Engineer: The target is a DUF4327 family protein from unclassified Cyanobacteriota: MSQQVAHPMEKFQRQVRSLVQSKLVKPTDSLWKIALLFGEEWSFWKRELEDFGFSMQDPISELLLVETWEEAE

The starting antibody Fv, numbered sequentially along each chain, is: VH: EVQLVQSGAEVKKPGSSVKVSCKASGGTFSDAAISWVRQAPGQGLEWMGGYRPFTGIPNYAQKFQGRVTITADESTSTAYMELSSLRSEDTAVYYCARDIDEDESPFGFLTYLFAYWGQGTLVTVSS VL: DIQMTQSPSSLSASVGDRVTITCRASQSVLFFLNWYQQKPGKAPKLLIYDTDKLQSGVPSRFSGSGSGTDFTLTISSLQPEDFATYYCQQGLGSRSTFGQGTKLEIK

Folding the sequences together gives this model.
Amino acid sequence: MSQQVAHPMEKFQRQVRSLVQSKLVKPTDSLWKIALLFGEEWSFWKRELEDFGFSMQDPISELLLVETWEEAE
Amino acid sequence: EVQLVQSGAEVKKPGSSVKVSCKASGGTFSDAAISWVRQAPGQGLEWMGGYRPFTGIPNYAQKFQGRVTITADESTSTAYMELSSLRSEDTAVYYCARDIDEDESPFGFLTYLFAYWGQGTLVTVSS
Amino acid sequence: DIQMTQSPSSLSASVGDRVTITCRASQSVLFFLNWYQQKPGKAPKLLIYDTDKLQSGVPSRFSGSGSGTDFTLTISSLQPEDFATYYCQQGLGSRSTFGQGTKLEIK
């Protein structure tokens, strides 16, 4: 029986939730706010977020509300 | 438990290259960043660069940009560091180091934390 | 690259002493500051991660504090096995940096 693994964006979402819980960002901050923390690797996550329909101006709270991450075609 | 085993000591001439391997066992190879850290005799630790398997993005310290290449082979659970244009100042012990698995780390995609270390590889550069 | 400066570069202390070592970053690293111990001929060992969290198996006489740019490692009662070199390391973002180290010697 194969083991279900978390979608990569689910792992990213959990880490952003950890940033909010640690009060490093607020849920009302835009997604741009976390770019400084990821540094040069933000280009990867920005592209992934845009592929799921997010804009960098969207609040972090909208990312945190996603309940399931579907495989896109 | 994660264990990191590195390739053996090497003696190199100036101007050549060296490639050091780091084989990981335990844990899931793709779940944690691997870094390379060197230490010249009597000197401190220097982070050379790191590689996050999930993003596939290597990052290098400014001092080593252009001379260091970090790669990985997931099928063998092995990371590599290649340093080119060797000079006598590159004589050092080279360590690989690994983070804890991403599932256990609340910040693993945006941090480096050296929880596991290889035994070190002495590279001597002499004419 | 973020510069990490440790103070002092070396110190001598006696068993039982309280020892503090400081680390200053050239810009904020939030709380992503880690401490390592290294004995001669051995790989470094993680002591404290994320400013103040004690790694498994590390004695409680070790503690960390600080935030932003200024951090401290404290050994509350020095033991013979604590004579080593200590390094801070910032781990935030795409690149990491070590401090230059603090050598702790027996008096």

Analyst: All structures and binding outcomes here are computed, not measured.

Engineer: The first trial is H:I57V/H:P106F. Heavy-chain H:I57 rests on target E41 and F44, while H:P106 grazes target Q15 and S18. Do these changes leave binding intact?

Analyst: No, they are predicted to impair it. H:F106 reaches S18, but the shorter H:V57 loses F44 and only brushes E41, which may outweigh that gain. The starting design remains the running best.

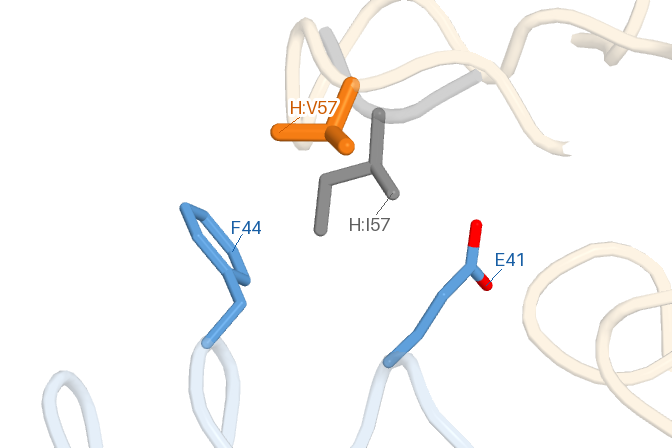
H:I57V beside target E41 and F44, with the old side chain gray, the new one orange and the target blue. In every panel, a dashed line is a polar contact in that particular model; a bond that most other predictions lack is treated as absent in the text.

Engineer: H:R52 forms a salt bridge with target E41, and H:T55 lies against F44 and W45. Before I order H:R52P/H:T55I, does it hurt binding?

Analyst: Yes, predicted binding suffers badly, and the model cannot place the binder reliably. Proline removes the charge pairing and may distort CDR-H2, though either change could be responsible.

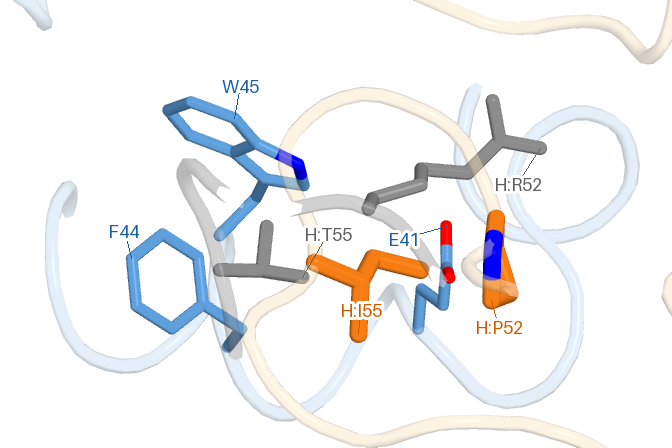
H:R52P/H:T55I laid onto the earlier pose, with target E41, F44 and W45.

Engineer: H:G108 makes a backbone hydrogen bond to target Q15, and light-chain L:G93 skims L37. Does H:G108H/L:G93L hurt or help?

Analyst: It hurts predicted binding greatly. The Q15 bond survives and L:L93 brushes L36 and L37, while H:F109 loses F12. The contacts hardly explain so large a drop; perhaps CDR-H3 needs glycine's flexibility.

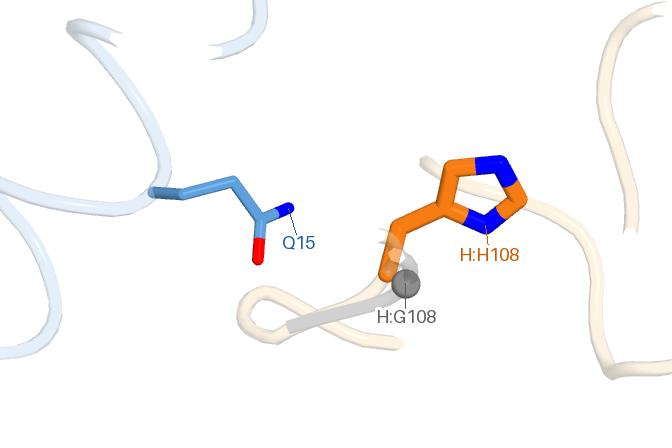
H:G108H beside target Q15.

Engineer: H:F54 covers target P8 and W45. Can H:F54Q be regarded as beneficial?

Analyst: No, it is predicted to be inconsequential. Glutamine keeps W45 and gives up P8; elsewhere, H:T55 gains a hydrogen bond to E41. An aromatic ring seems dispensable here. The running best stands.

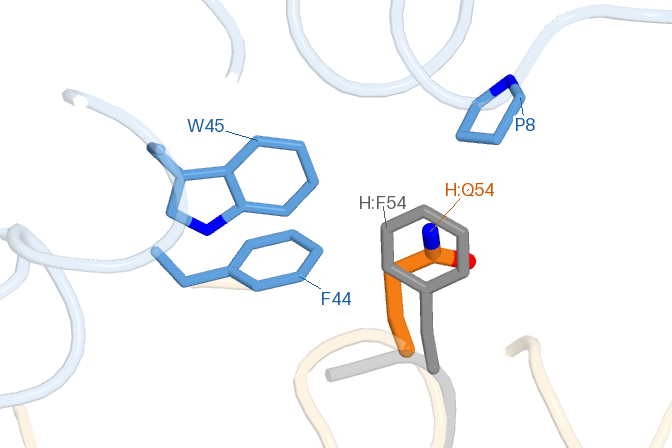
H:F54Q with target P8, F44 and W45.

Engineer: H:P106 lightly touches target Q15 and S18, and L:F32 sits against L24. With H:P106L/L:F32G, would the binder hold on more firmly?

Analyst: No, far less firmly in the prediction, with no dependable bound structure. Losing a hydrophobic ring and a loop-stiffening proline could each contribute.

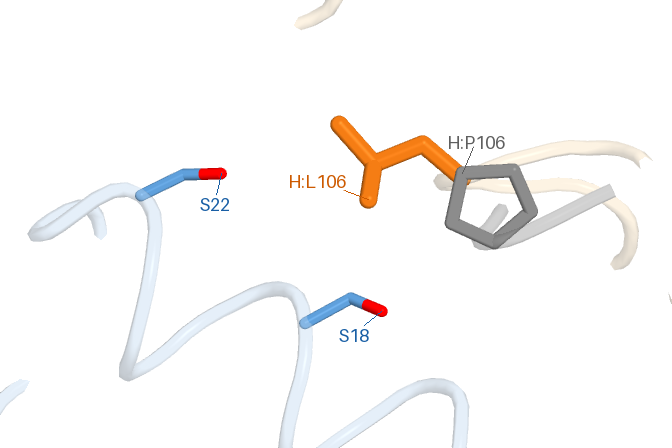
H:P106L near target S18 and S22.

Engineer: H:S105 just reaches target Q15, and H:L110 contacts L19 and F38. Would H:S105H/H:L110F hurt how the binder sticks?

Analyst: No, it is predicted to help, and becomes the running best. H:H105 makes no lasting contact, while H:F110 adds L37 to L19 and F38. The larger ring plausibly fills this hydrophobic patch better, although the histidine could matter indirectly.

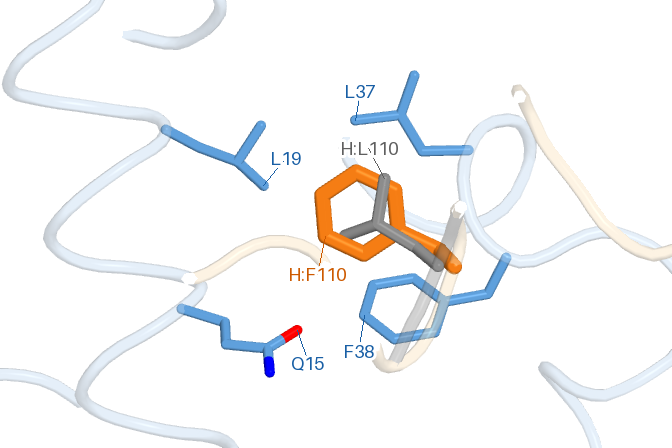
H:L110F with target Q15, L19, L37 and F38.

Engineer: H:E102 now forms a salt bridge with target R14, and H:F107 lies over S18 and L19. Does H:E102R/H:F107D leave binding intact?

Analyst: No, predicted binding is severely impaired, and the binder's placement becomes uncertain. Arginine would repel R14, and aspartate is a poor partner for a leucine, so both changes are suspects.

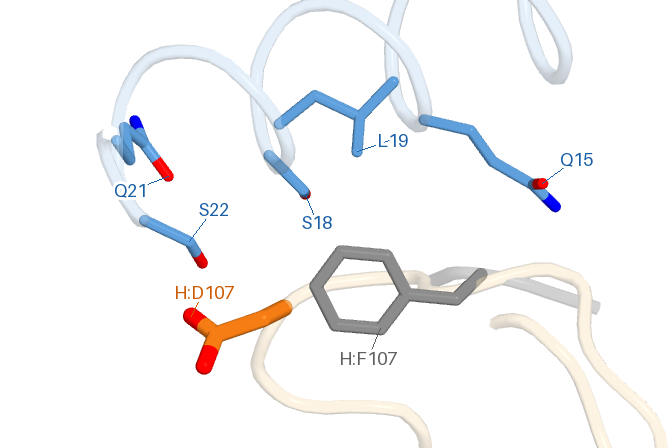
H:F107D laid onto the earlier pose, with target Q15, S18, L19, Q21 and S22.

Engineer: Before I order H:E102K/H:P106S, which replaces that partner of R14 and the proline now resting on S18, does it hurt binding?

Analyst: Yes, binding is predicted to suffer. H:S106 makes a backbone hydrogen bond to Q15, but H:K102 finds no stable partner. Both trials with a positive charge here fare worse, suggesting that the acid matters, though neither isolates it.

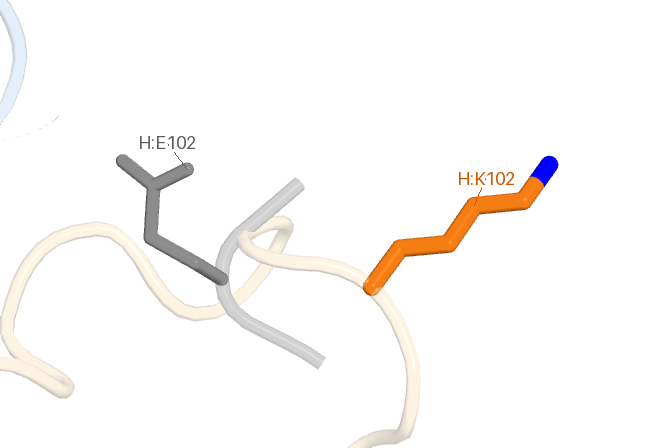
H:E102K, with the old binder laid onto the new pose and no target residue close enough to draw.

Engineer: L:G93 makes only glancing contact with target L37. Does L:G93F hurt or help?

Analyst: It helps predicted binding and joins the running best. The phenylalanine settles against L36 and L37, and its backbone hydrogen-bonds to that of L37. Neighboring L:S94 trades its bond to E40's backbone for one to E41. The ring probably covers hydrophobic surface that glycine leaves bare. Leucine only brushes that surface, and its trial also includes H:G108H.

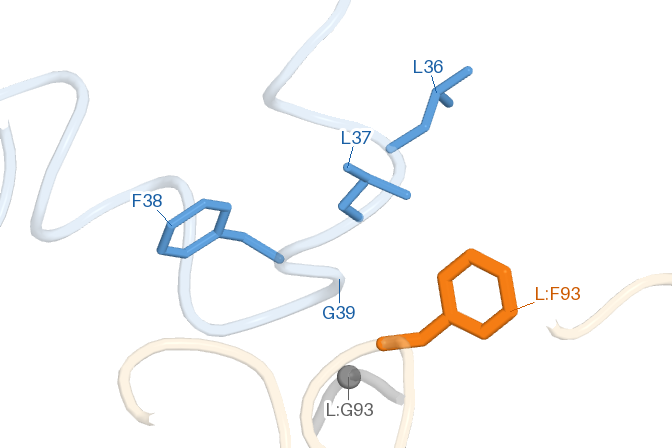
L:G93F with target L36, L37, F38 and G39.

Engineer: H:F107 contacts target S18 and L19, and H:F110 contacts L19, L37 and F38. Can H:F107G/H:F110M be considered beneficial?

Analyst: No, it is predicted to be highly detrimental, leaving no trustworthy model of the complex. Removing both rings around L19 likely strips away much of the hydrophobic contact.

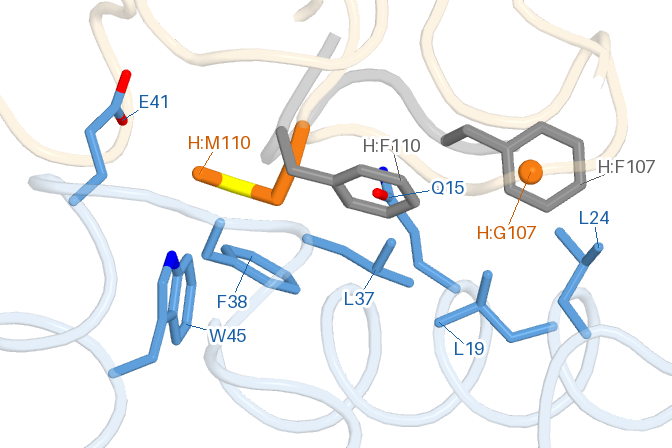
H:F107G/H:F110M laid onto the earlier pose, with target Q15, L19, L24, L37, F38, E41 and W45.

Engineer: H:F54 currently touches target P8, K11 and W45, and H:F110 still covers L19, L37 and F38. Would H:F54M/H:F110Y give a firmer hold?

Analyst: No, the predicted hold is about the same. H:M54 retains P8 and W45. H:Y110 keeps the hydrophobic patch and hydrogen-bonds to Q15's backbone, but H:F107 loses L19. Gains and losses may cancel, and neither change is kept.

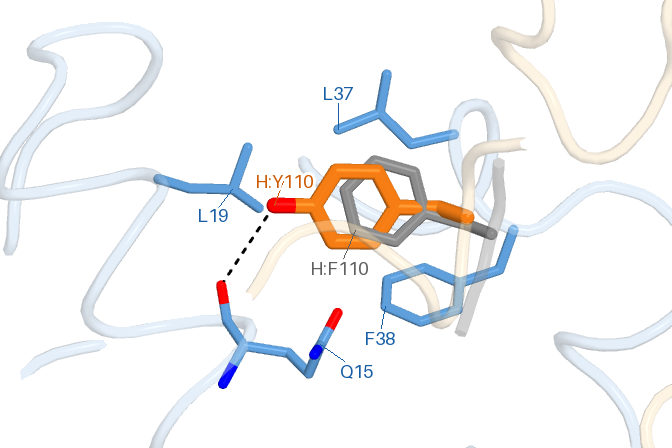
H:F110Y with target Q15, L19, L37 and F38.

Engineer: H:F109 touches target K11, F12, Q15, F38 and W45, with a backbone hydrogen bond to Q15. H:F54 is as before. Would H:F54L/H:F109L hurt binding?

Analyst: No, it is expected to help, giving a new running best. H:L54 touches only P8, and H:L109 keeps everything except F38. At K11, H:E102 gains contact and H:D31 swaps a salt bridge for a backbone hydrogen bond. The contacts don't clearly explain the improvement; two smaller side chains may fit together more comfortably.

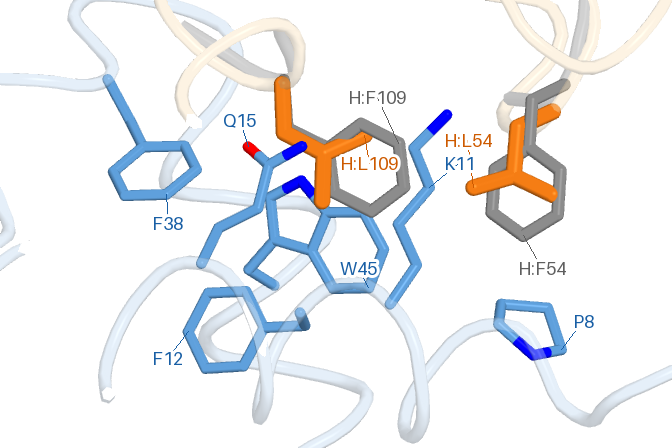
H:F54L/H:F109L with target P8, K11, F12, Q15, F38 and W45.

Engineer: H:F107 rests on target S18 and L19, and H:Y112 grazes E41. Does H:F107Y/H:Y112I leave binding intact?

Analyst: No, the model predicts weaker binding. H:Y107 keeps both contacts and adds a hydrogen bond to S22, but H:I112 has no consistent target contact. H:I57 also loses F44, and L:L92 loses L37. Perhaps the original tyrosine supports the surrounding loops.

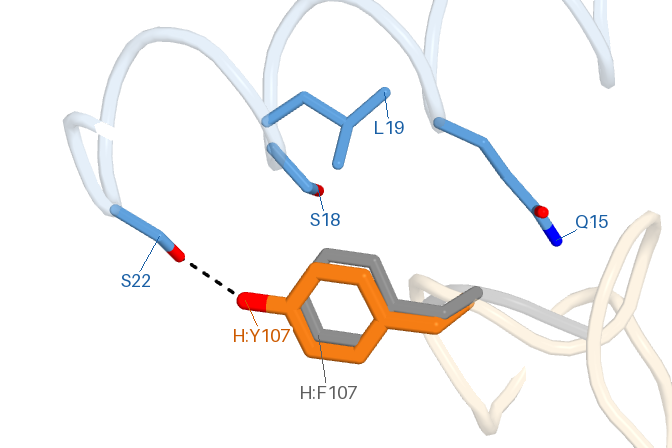
H:F107Y with target Q15, S18, L19 and S22.

Engineer: H:N59 lies against target E41 and hydrogen-bonds to it. Before I order H:N59A, does it hurt binding?

Analyst: No, it is essentially neutral in the prediction. Alanine scarcely reaches E41, and L:R95 loses its salt bridge with E40. Those links seem expendable, perhaps because E41 has other partners. The running best keeps asparagine.

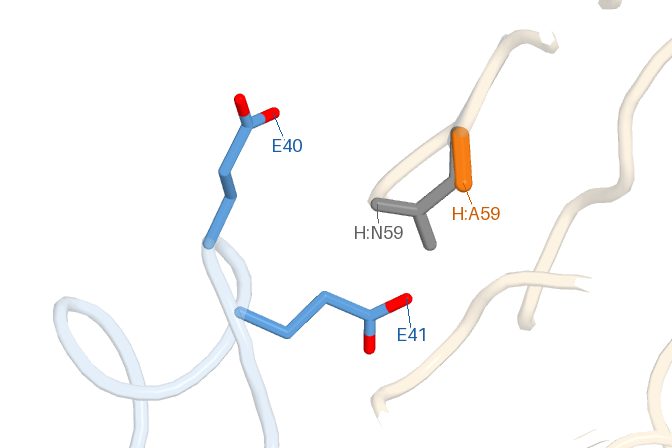
H:N59A with target E40 and E41.

Engineer: H:T55 contacts target F44 and W45. H:L109 contacts K11, F12, Q15 and W45. Does H:T55Y/H:L109F hurt or help?

Analyst: It hurts predicted binding greatly. H:F109 makes the same contacts as leucine. H:Y55 adds contact with E41 and a hydrogen bond to W45, but H:R52 and H:I57 no longer nestle against E41. Since earlier running bests carry H:F109, crowding by tyrosine is the likelier cause, though it is not isolated.

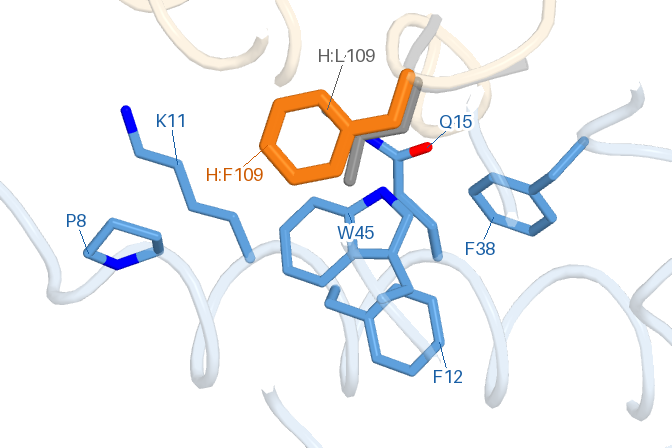
H:L109F with target P8, K11, F12, Q15, F38 and W45.

Engineer: Which design is best overall?

Analyst: The one carrying H:F54L/H:S105H/H:F109L/H:L110F/L:G93F, predicted to bind far better than the start: VH: EVQLVQSGAEVKKPGSSVKVSCKASGGTFSDAAISWVRQAPGQGLEWMGGYRPLTGIPNYAQKFQGRVTITADESTSTAYMELSSLRSEDTAVYYCARDIDEDEHPFGLFTYLFAYWGQGTLVTVSS VL: DIQMTQSPSSLSASVGDRVTITCRASQSVLFFLNWYQQKPGKAPKLLIYDTDKLQSGVPSRFSGSGSGTDFTLTISSLQPEDFATYYCQQGLFSRSTFGQGTKLEIK

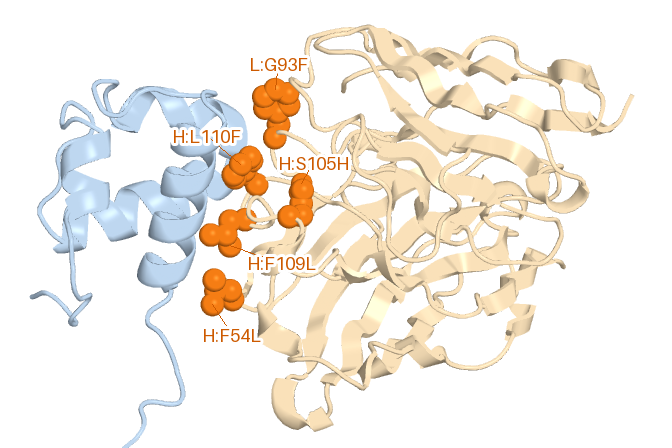
The final complex, with the target pale blue, the binder pale orange and the changed side chains as orange spheres.

Engineer: What does this target want from a binder?

Analyst: The predictions favor hydrophobic coverage of its helices: aromatic rings at H:107 and H:110 around L19, L37 and F38, and phenylalanine at L:93 against L36 and L37, the only gain traced to a single change. Leucine suffices at H:109, whose backbone joins H:G108 in holding Q15, while L:F32 helps cover the loop residue L24.

They also favor complementary charges, H:R52 facing E41 and H:E102 facing R14, with H:T55 and H:I57 against F44. H:54 and H:59 appear tolerant.

On the evidence of paired changes, avoid stripping the rings at H:107 or L:32, putting a positive charge at H:102, replacing H:P106, or adding bulk at H:55 or H:108. An extra hydrogen bond is no guarantee of better predicted binding.